Client: The target is the ATP synthase epsilon chain from Gammaproteobacteria.

Target sequence: MDKCFRLNIVTTETKIYSGDSRKLIVTGVLGELEILYNHTPFLTSLAIGPIWFEDSSGKLNSFIMLGGILEVQPTVSTILGDSVIRADNLDEAAAIEAKANSERIFSKKGSNIDYAKVKNELAVAVAQLRLIRKLKDKR

Starting minibinder: SDDDAKKAYIAYLRLIISRFMKLINKILKRGKKNGSLTKDQQENYEIIKKVLKRYEKKVDELQ

Computed backbone of the complex, before any changes:
């Protein structure tokens, strides 16, 4: 039996996951992070991006976290965030269109553009496409 | 220096604590609007509060 740590993935609305996990992969603000059993303690912010985890049965689960905080302890890790995009709600055509639209807005020099909002929308679209690509590759 | 690094770490922890407080406040606001917390919201509130208290204690210890 593979060693597991306790994993809590919670939002302000629901508990996304609470159970054992063999592996957690997240998008940190400086890059991808992999968490296994007995990982050293740390605390970090999460970027908008994919989260992958393997439950105790070996089943892979994934979704998009729209930002959040990861707290790691040796036997318990907790992800706290506001909202997620579930894998079954991904729409590749919509994500491609959203990415192209965000990139077009970035290429413009104009007044009254909320570049922070557009940057976040681009990050969401890119994260969705990355997750869609990885789900196709697992076939 | 050690003192500067410690002050920077405390400032970082306070930013993270502020984010925990925002998440807790969103849960409590929904409970007030709806009259009660759901089971998931209650459990999530307790999880976030436990993590929050750990880092509040750490800030107190560092000061």
């Amino acid at each position: 039996m593979d060693k597991c740590f306790r994993l809590n993935i919670v939002t302000t609305e629901t508990k996304i996951y609470s159970g054992d996990s063999r592996k957690l992969i997240v998008t940190g603000v400086l890059g991808e992070l992999e968490i296994l059993y007995n990982h050293t303690p740390f605390l970090t912010s999460l970027a908008i991006g994919p989260i992958w985890f393997e439950d105790s049965s070996g089943k892979l689960n994934s979704f998009i976290m729209l930002g959040g905080i990861l707290e790691v302890q040796p036997t318990v890790s907790t992800i706290l965030g506001d909202s997620v995009i579930r894998a079954d709600n991904l729409d590749e055509a919509a994500a491609i269109e959203a990415k192209a639209n965000s990139e077009r807005i970035f290429s413009k020099k104009g007044s009254n553009i909320d570049y922070a909002k557009v940057k976040n929308e681009l990050a969401v679209a890119v994260a969705q496409l990355r997750l869609i690509r990885k789900l196709k590759d697992k076939r | 220096s050690d003192d500067d690094a410690k002050k920077a770490y405390i400032a970082y922890l306070r930013l993270i604590i502020s984010r925990f407080m925002k998440l807790i406040n969103k849960i409590l606001k929904r409970g007030k609007k709806n009259g009660s917390l759901t089971k998931d919201q209650q459990e999530n509130y307790e999880i976030i509060k436990k993590v929050l208290k750990r880092y509040e204690k750490k800030v107190d210890e560092l000061q």

Consultant: Every structure and binding outcome here is computed rather than measured.

Client: The first round is I48L. The binder's I48 rests against target L80. What happens?

Consultant: The change is expected to hurt, so the starting design remains the template. Leucine still meets L80, and the contacts don't explain the loss.

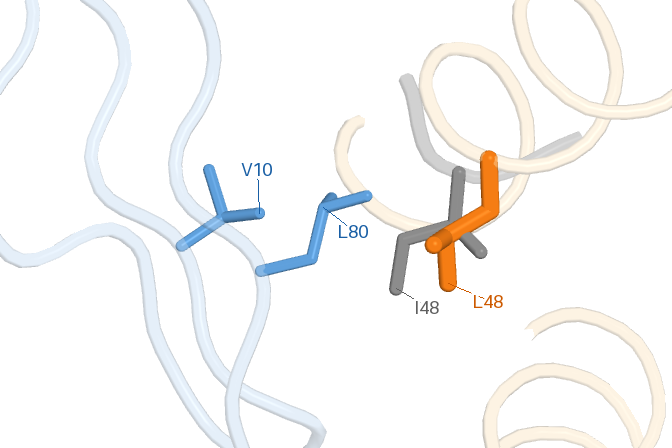
I48L near target V10 and L80, with the old side chain gray, the new one orange and target residues blue. The close-ups each come from a single predicted structure, whose polar contacts are dashed; the discussion ignores those that don't recur across predictions.

Client: What about R19K+Q41H+Y55D? R19 hydrogen-bonds to target S45 and touches I69, Q41 grazes target T12 and E13, and Y55 lies against target L43 and hydrogen-bonds to E71.

Consultant: This variant is predicted to bind worse and is dropped. H41 gains a hydrogen bond to the target's E13 backbone, but K19 loses the bond to S45. D55 replaces an aromatic ring with a negative charge beside target E71, so repulsion may contribute.

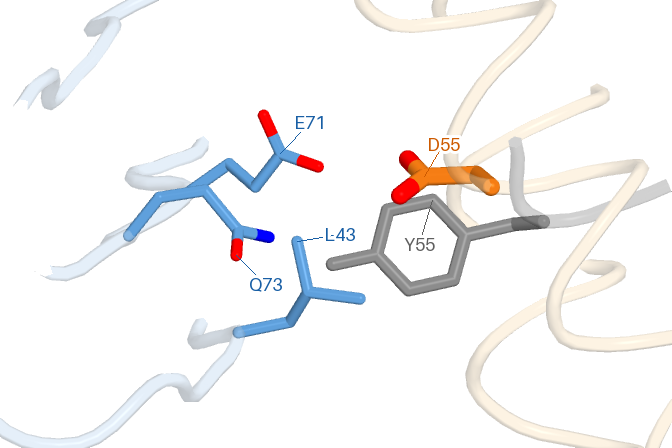
Y55D with target L43, E71 and Q73.

Client: And I48F+V51F? I48 touches target L80, and V51 touches target E71.

Consultant: The pair is expected to help and becomes the template. F48 reaches target V10, T11 and L80, while F51 covers E71, T78 and L80. The larger rings probably bury more of the nonpolar surface on these strands, though neither can be credited separately.

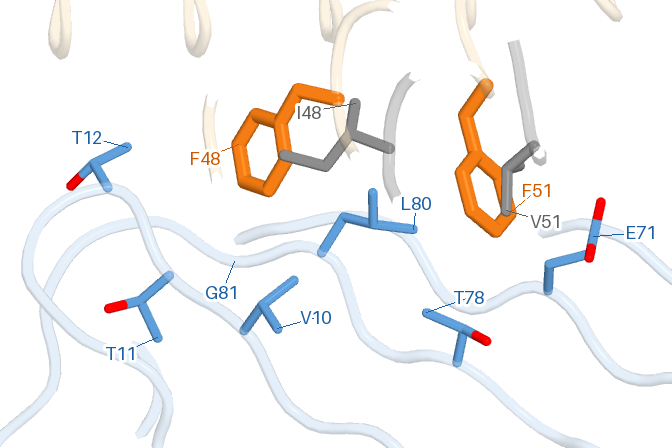
I48F and V51F among target V10, T11, T12, E71, T78, L80 and G81.

Client: Next is F51Q, replacing the ring that lies over target E71, T78 and L80.

Consultant: Predicted binding is far weaker, so F51 stays. The variant cannot be placed reliably on the target. Polar glutamine is presumably a poor substitute for a ring covering L80.

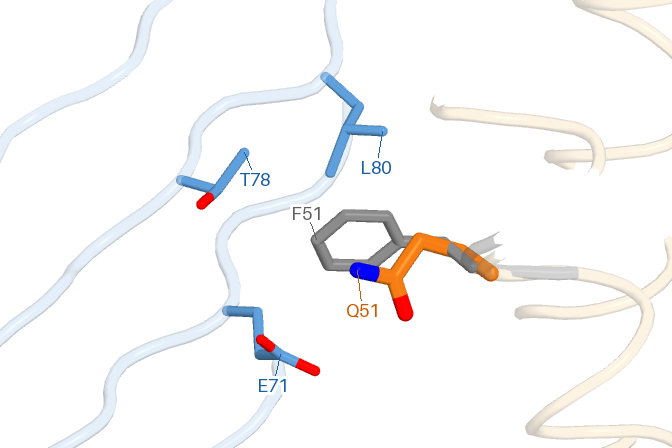
F51Q with target E71, T78 and L80, the variant overlaid on the template's pose.

Client: How does R30M+E43R+I47E fare? R30 forms a salt bridge with target E13 and a hydrogen bond with S83, E43 pairs with target K15, and I47 touches target V10.

Consultant: It is predicted to bind more weakly, and the template stands. M30 touches target T12 and E13 but cannot form a salt bridge, R43 puts a positive charge near K15, and E47 only skims the surface. Losing the charge pairing is a plausible cause.

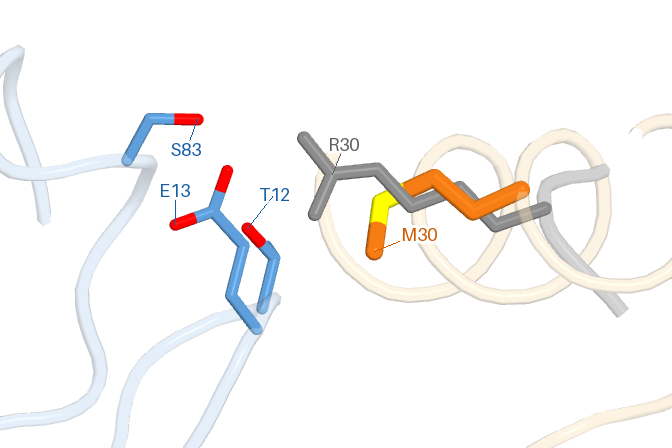
R30M beside target T12, E13 and S83.

Client: Then Y12F+R19L+K26R? Y12 hydrogen-bonds to the backbone of target L43, R19 contacts target S45 and I69, and K26 touches target T12 and pairs with D82.

Consultant: Predicted binding is about the same, so none is adopted. F12 and L19 give up hydrogen bonds but lie against L43 and I69 respectively, and R26 preserves the salt bridge. Those hydrogen bonds may be dispensable, or other gains may offset them.

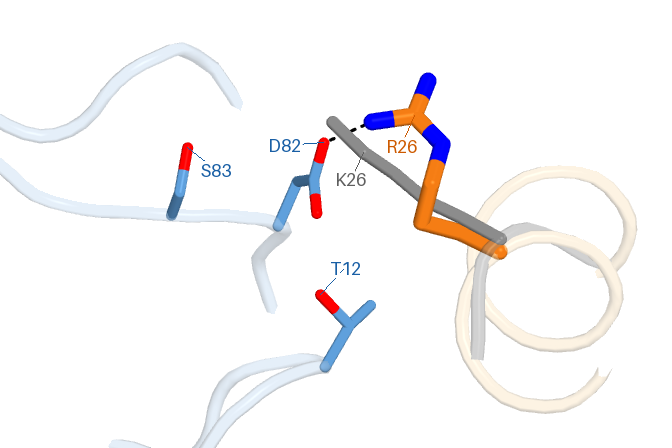
K26R with target T12, D82 and S83.

Client: What does R19W do? The arginine hydrogen-bonds to target S45 and leans on I69.

Consultant: That change is expected to hurt and is set aside. Tryptophan spreads over target G68, I69, L80 and G81, while the binder's F20 loses contact with I69. Since leucine was tolerated in the previous combination, bulk seems a likelier problem than the lost charge.

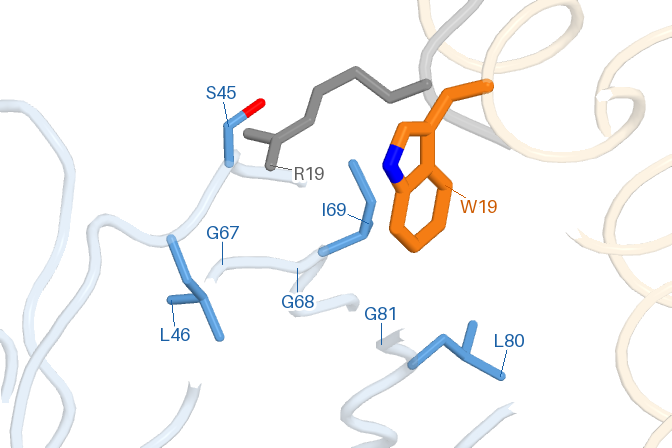
R19W among target S45, L46, G67, G68, I69, L80 and G81.

Client: R54 makes a salt bridge with target E71. What about R54A?

Consultant: It is expected to make little difference, and the template keeps R54. Alanine has no lasting contact with the target, which suggests this salt bridge adds little.

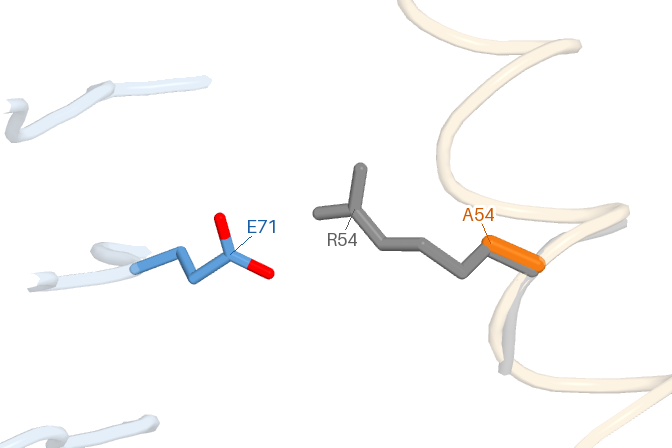
R54A and target E71.

Client: Now F20V, where the phenylalanine sits against target I69 and L80.

Consultant: This design is predicted to bind more tightly and becomes the template. Valine only brushes those residues, but the binder's L23 gains contact with target L80 and G81. Removing the ring may let the first helix settle more comfortably.

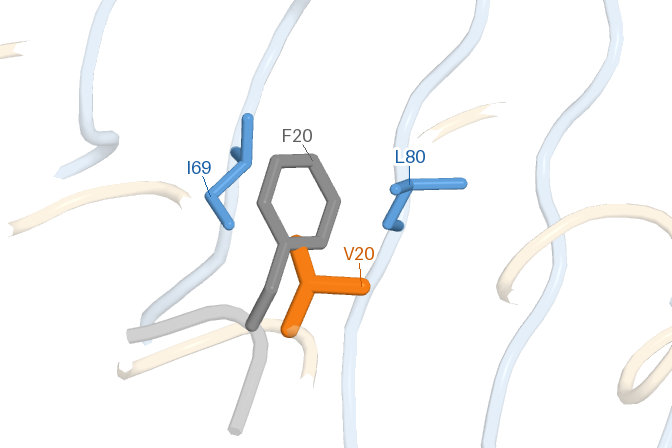
F20V beside target I69 and L80.

Client: And Y12H+V20L+N44R? Y12 now hydrogen-bonds to the backbone of target S45, and V20 grazes target I69 and L80. N44 touches target V10 and hydrogen-bonds to the T11 and T14 backbone.

Consultant: Together they are expected to help, and all carry forward. H12 bonds to the target's L43 backbone, and L20 makes firmer contact with I69 and L80. R44 lies along target V10, E13 and T14, hydrogen-bonding to the backbone of T11, T12 and E13. Arginine's long reach and hydrogen-bond donors plausibly suit this turn, but its share of the gain is unknown.

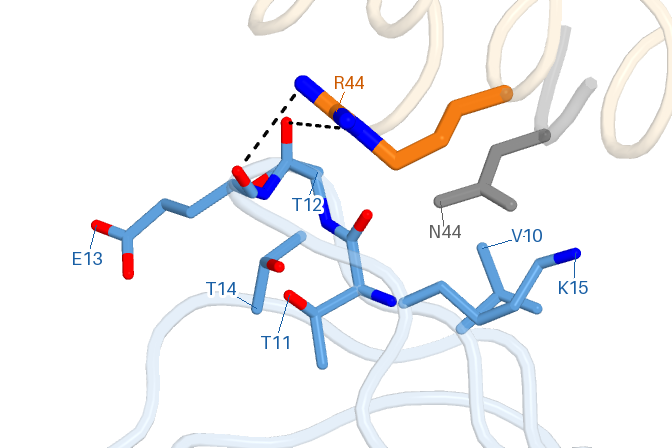
N44R with target V10, T11, T12, E13, T14 and K15.

Client: What comes of K26H+I47F+F48T? K26 pairs with target D82, I47 lightly touches target V10 and L80, and F48 covers V10, T11 and L80.

Consultant: The variant is predicted to bind far worse and is discarded. The binder adopts a different pose, in which none of the new residues holds a contact. Losing both the ring and the salt bridge may remove what anchored it.

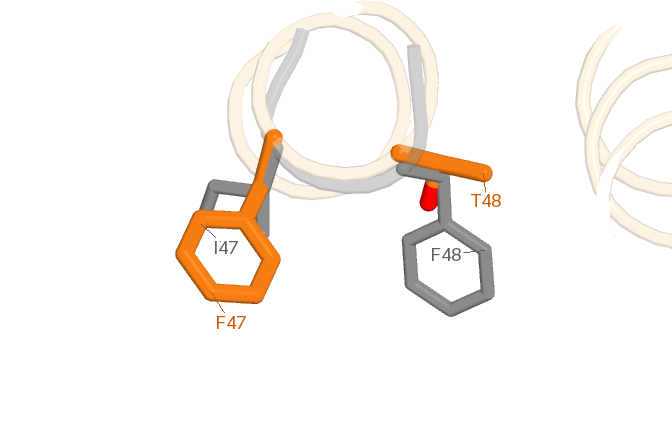
F48T and I47F, with the two binders superimposed.

Client: How about I16Q+F48Y+F51I? I16 lies against target L43, T44, S45 and I69. F48 covers target V10, T11 and L80, and F51 covers E71, T78 and L80.

Consultant: These are expected to hurt, so the template holds. Q16 hydrogen-bonds to S45 but loses I69, Y48 bonds to the backbone of target V10, T12 and G81, and the smaller I51 keeps the same partners. The added hydrogen bonds may not repay the cost of burying polar groups.

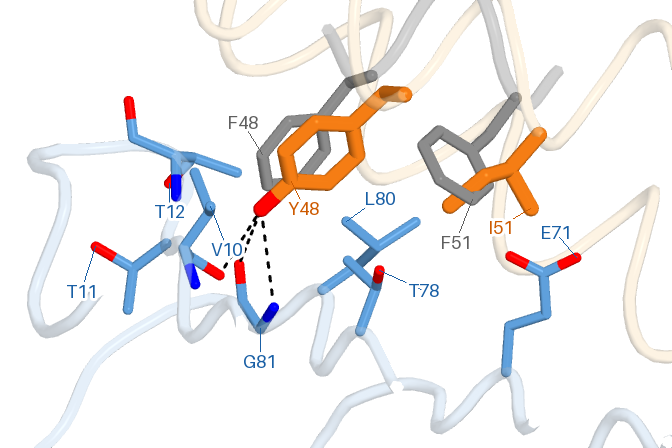
F48Y and F51I among target V10, T11, T12, E71, T78, L80 and G81.

Client: Next, I16W+L23Y. I16 meets target L43, T44, S45 and I69, and L23 meets target T12, G81 and D82.

Consultant: This pair is predicted to bind much more weakly and is not kept. Both rings retain largely the same partners, but the binder's H12 loses its bond to target L43, and L20 loses target L80. The extra bulk may push the first helix out of position.

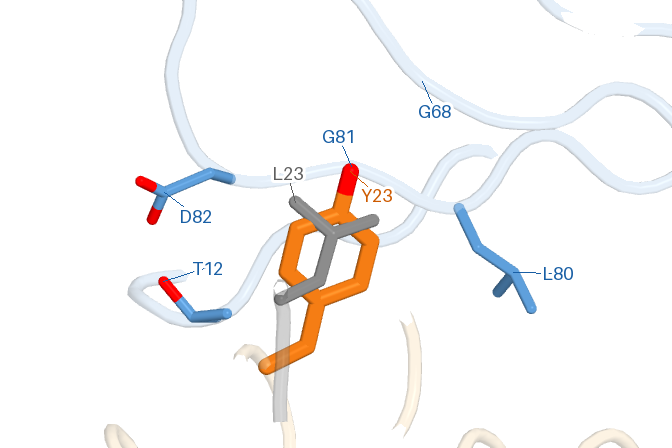
L23Y with target T12, G68, L80, G81 and D82.

Client: I27 touches target T12. What does I27P do?

Consultant: It is expected to hurt badly, so I27 remains. Proline still touches T12, though the binder's R30 no longer rests against target E13. Lacking a backbone NH, proline probably distorts the helix.

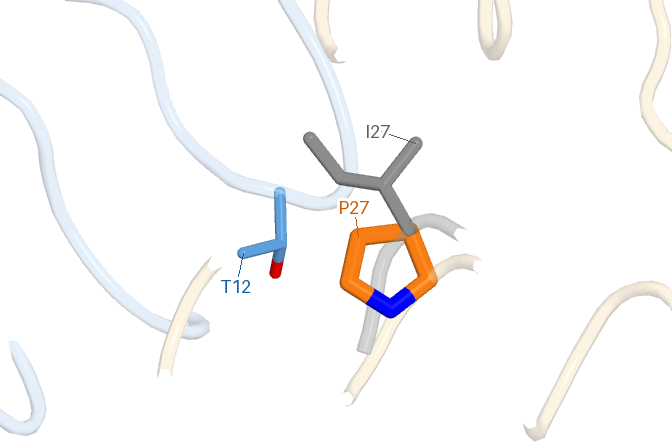
I27P beside target T12.

Client: And R30W+F48R? R30 lies against target E13 and pairs with its charge, while F48 covers target V10, T11 and L80.

Consultant: Binding is predicted to be far worse, and the template is unchanged. No dependable bound arrangement emerges. Removing a salt bridge and putting a charge on a nonpolar patch could each be responsible.

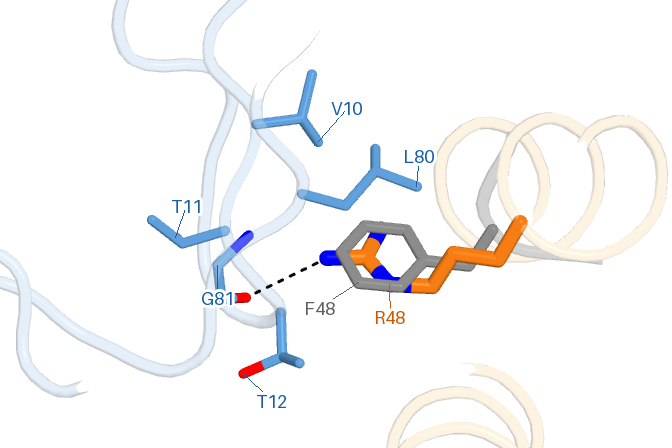
F48R with target V10, T11, T12, L80 and G81.

Client: What about R30K, at that same contact with target E13?

Consultant: It is predicted to bind about as well, and R30 stays. Lysine preserves the salt bridge, suggesting that either positive side chain serves.

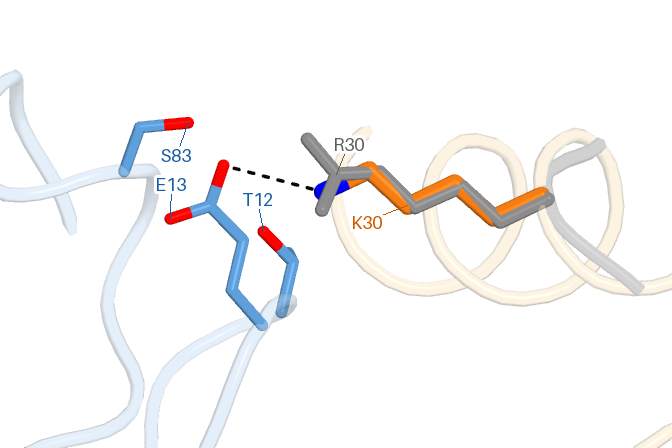
R30K beside target T12, E13 and S83.

Client: Which design is best overall?

Consultant: The template carrying Y12H+F20L+N44R+I48F+V51F relative to the start. It is predicted to bind far better than the starting design, with a confidently modelled interface.

Final sequence: SDDDAKKAYIAHLRLIISRLMKLINKILKRGKKNGSLTKDQQERYEIFKKFLKRYEKKVDELQ

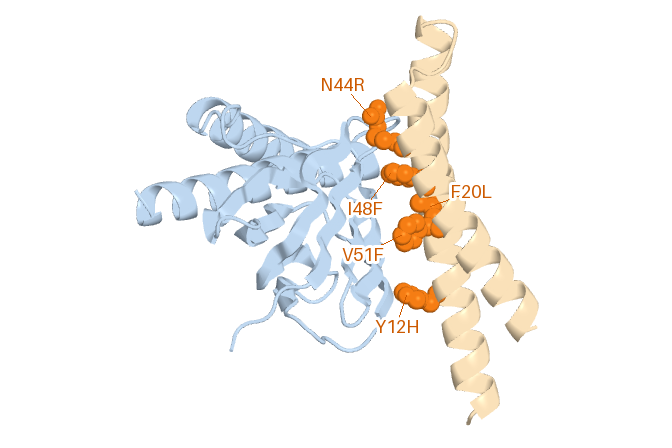
The whole final complex, with the target pale blue, the binder pale orange and side chains that differ from the start as orange spheres.

Client: So what does this target want from a binder?

Consultant: The predictions favor nonpolar cover for the target's strands around V10, L43, I69 and L80. On the binder's second helix, that means phenylalanine at 48 and 51. On the first, it means aliphatic residues: isoleucine at 16 and 27, leucine at 23, and valine or leucine at 20.

Around that core, they favor positive side chains at binder positions 26 and 30, facing target D82 and E13, and tyrosine at 55 beside target E71. Arginine at 44 and histidine at 12 reach the target's backbone, although their support comes only from a combined change. Position 54 appears forgiving.

They argue against proline at 27, glutamine at 51 and large rings at 19 or 20. Combined changes also caution against large rings at 16 and 23, polar or charged residues at 48, and like charges facing target E71 or K15.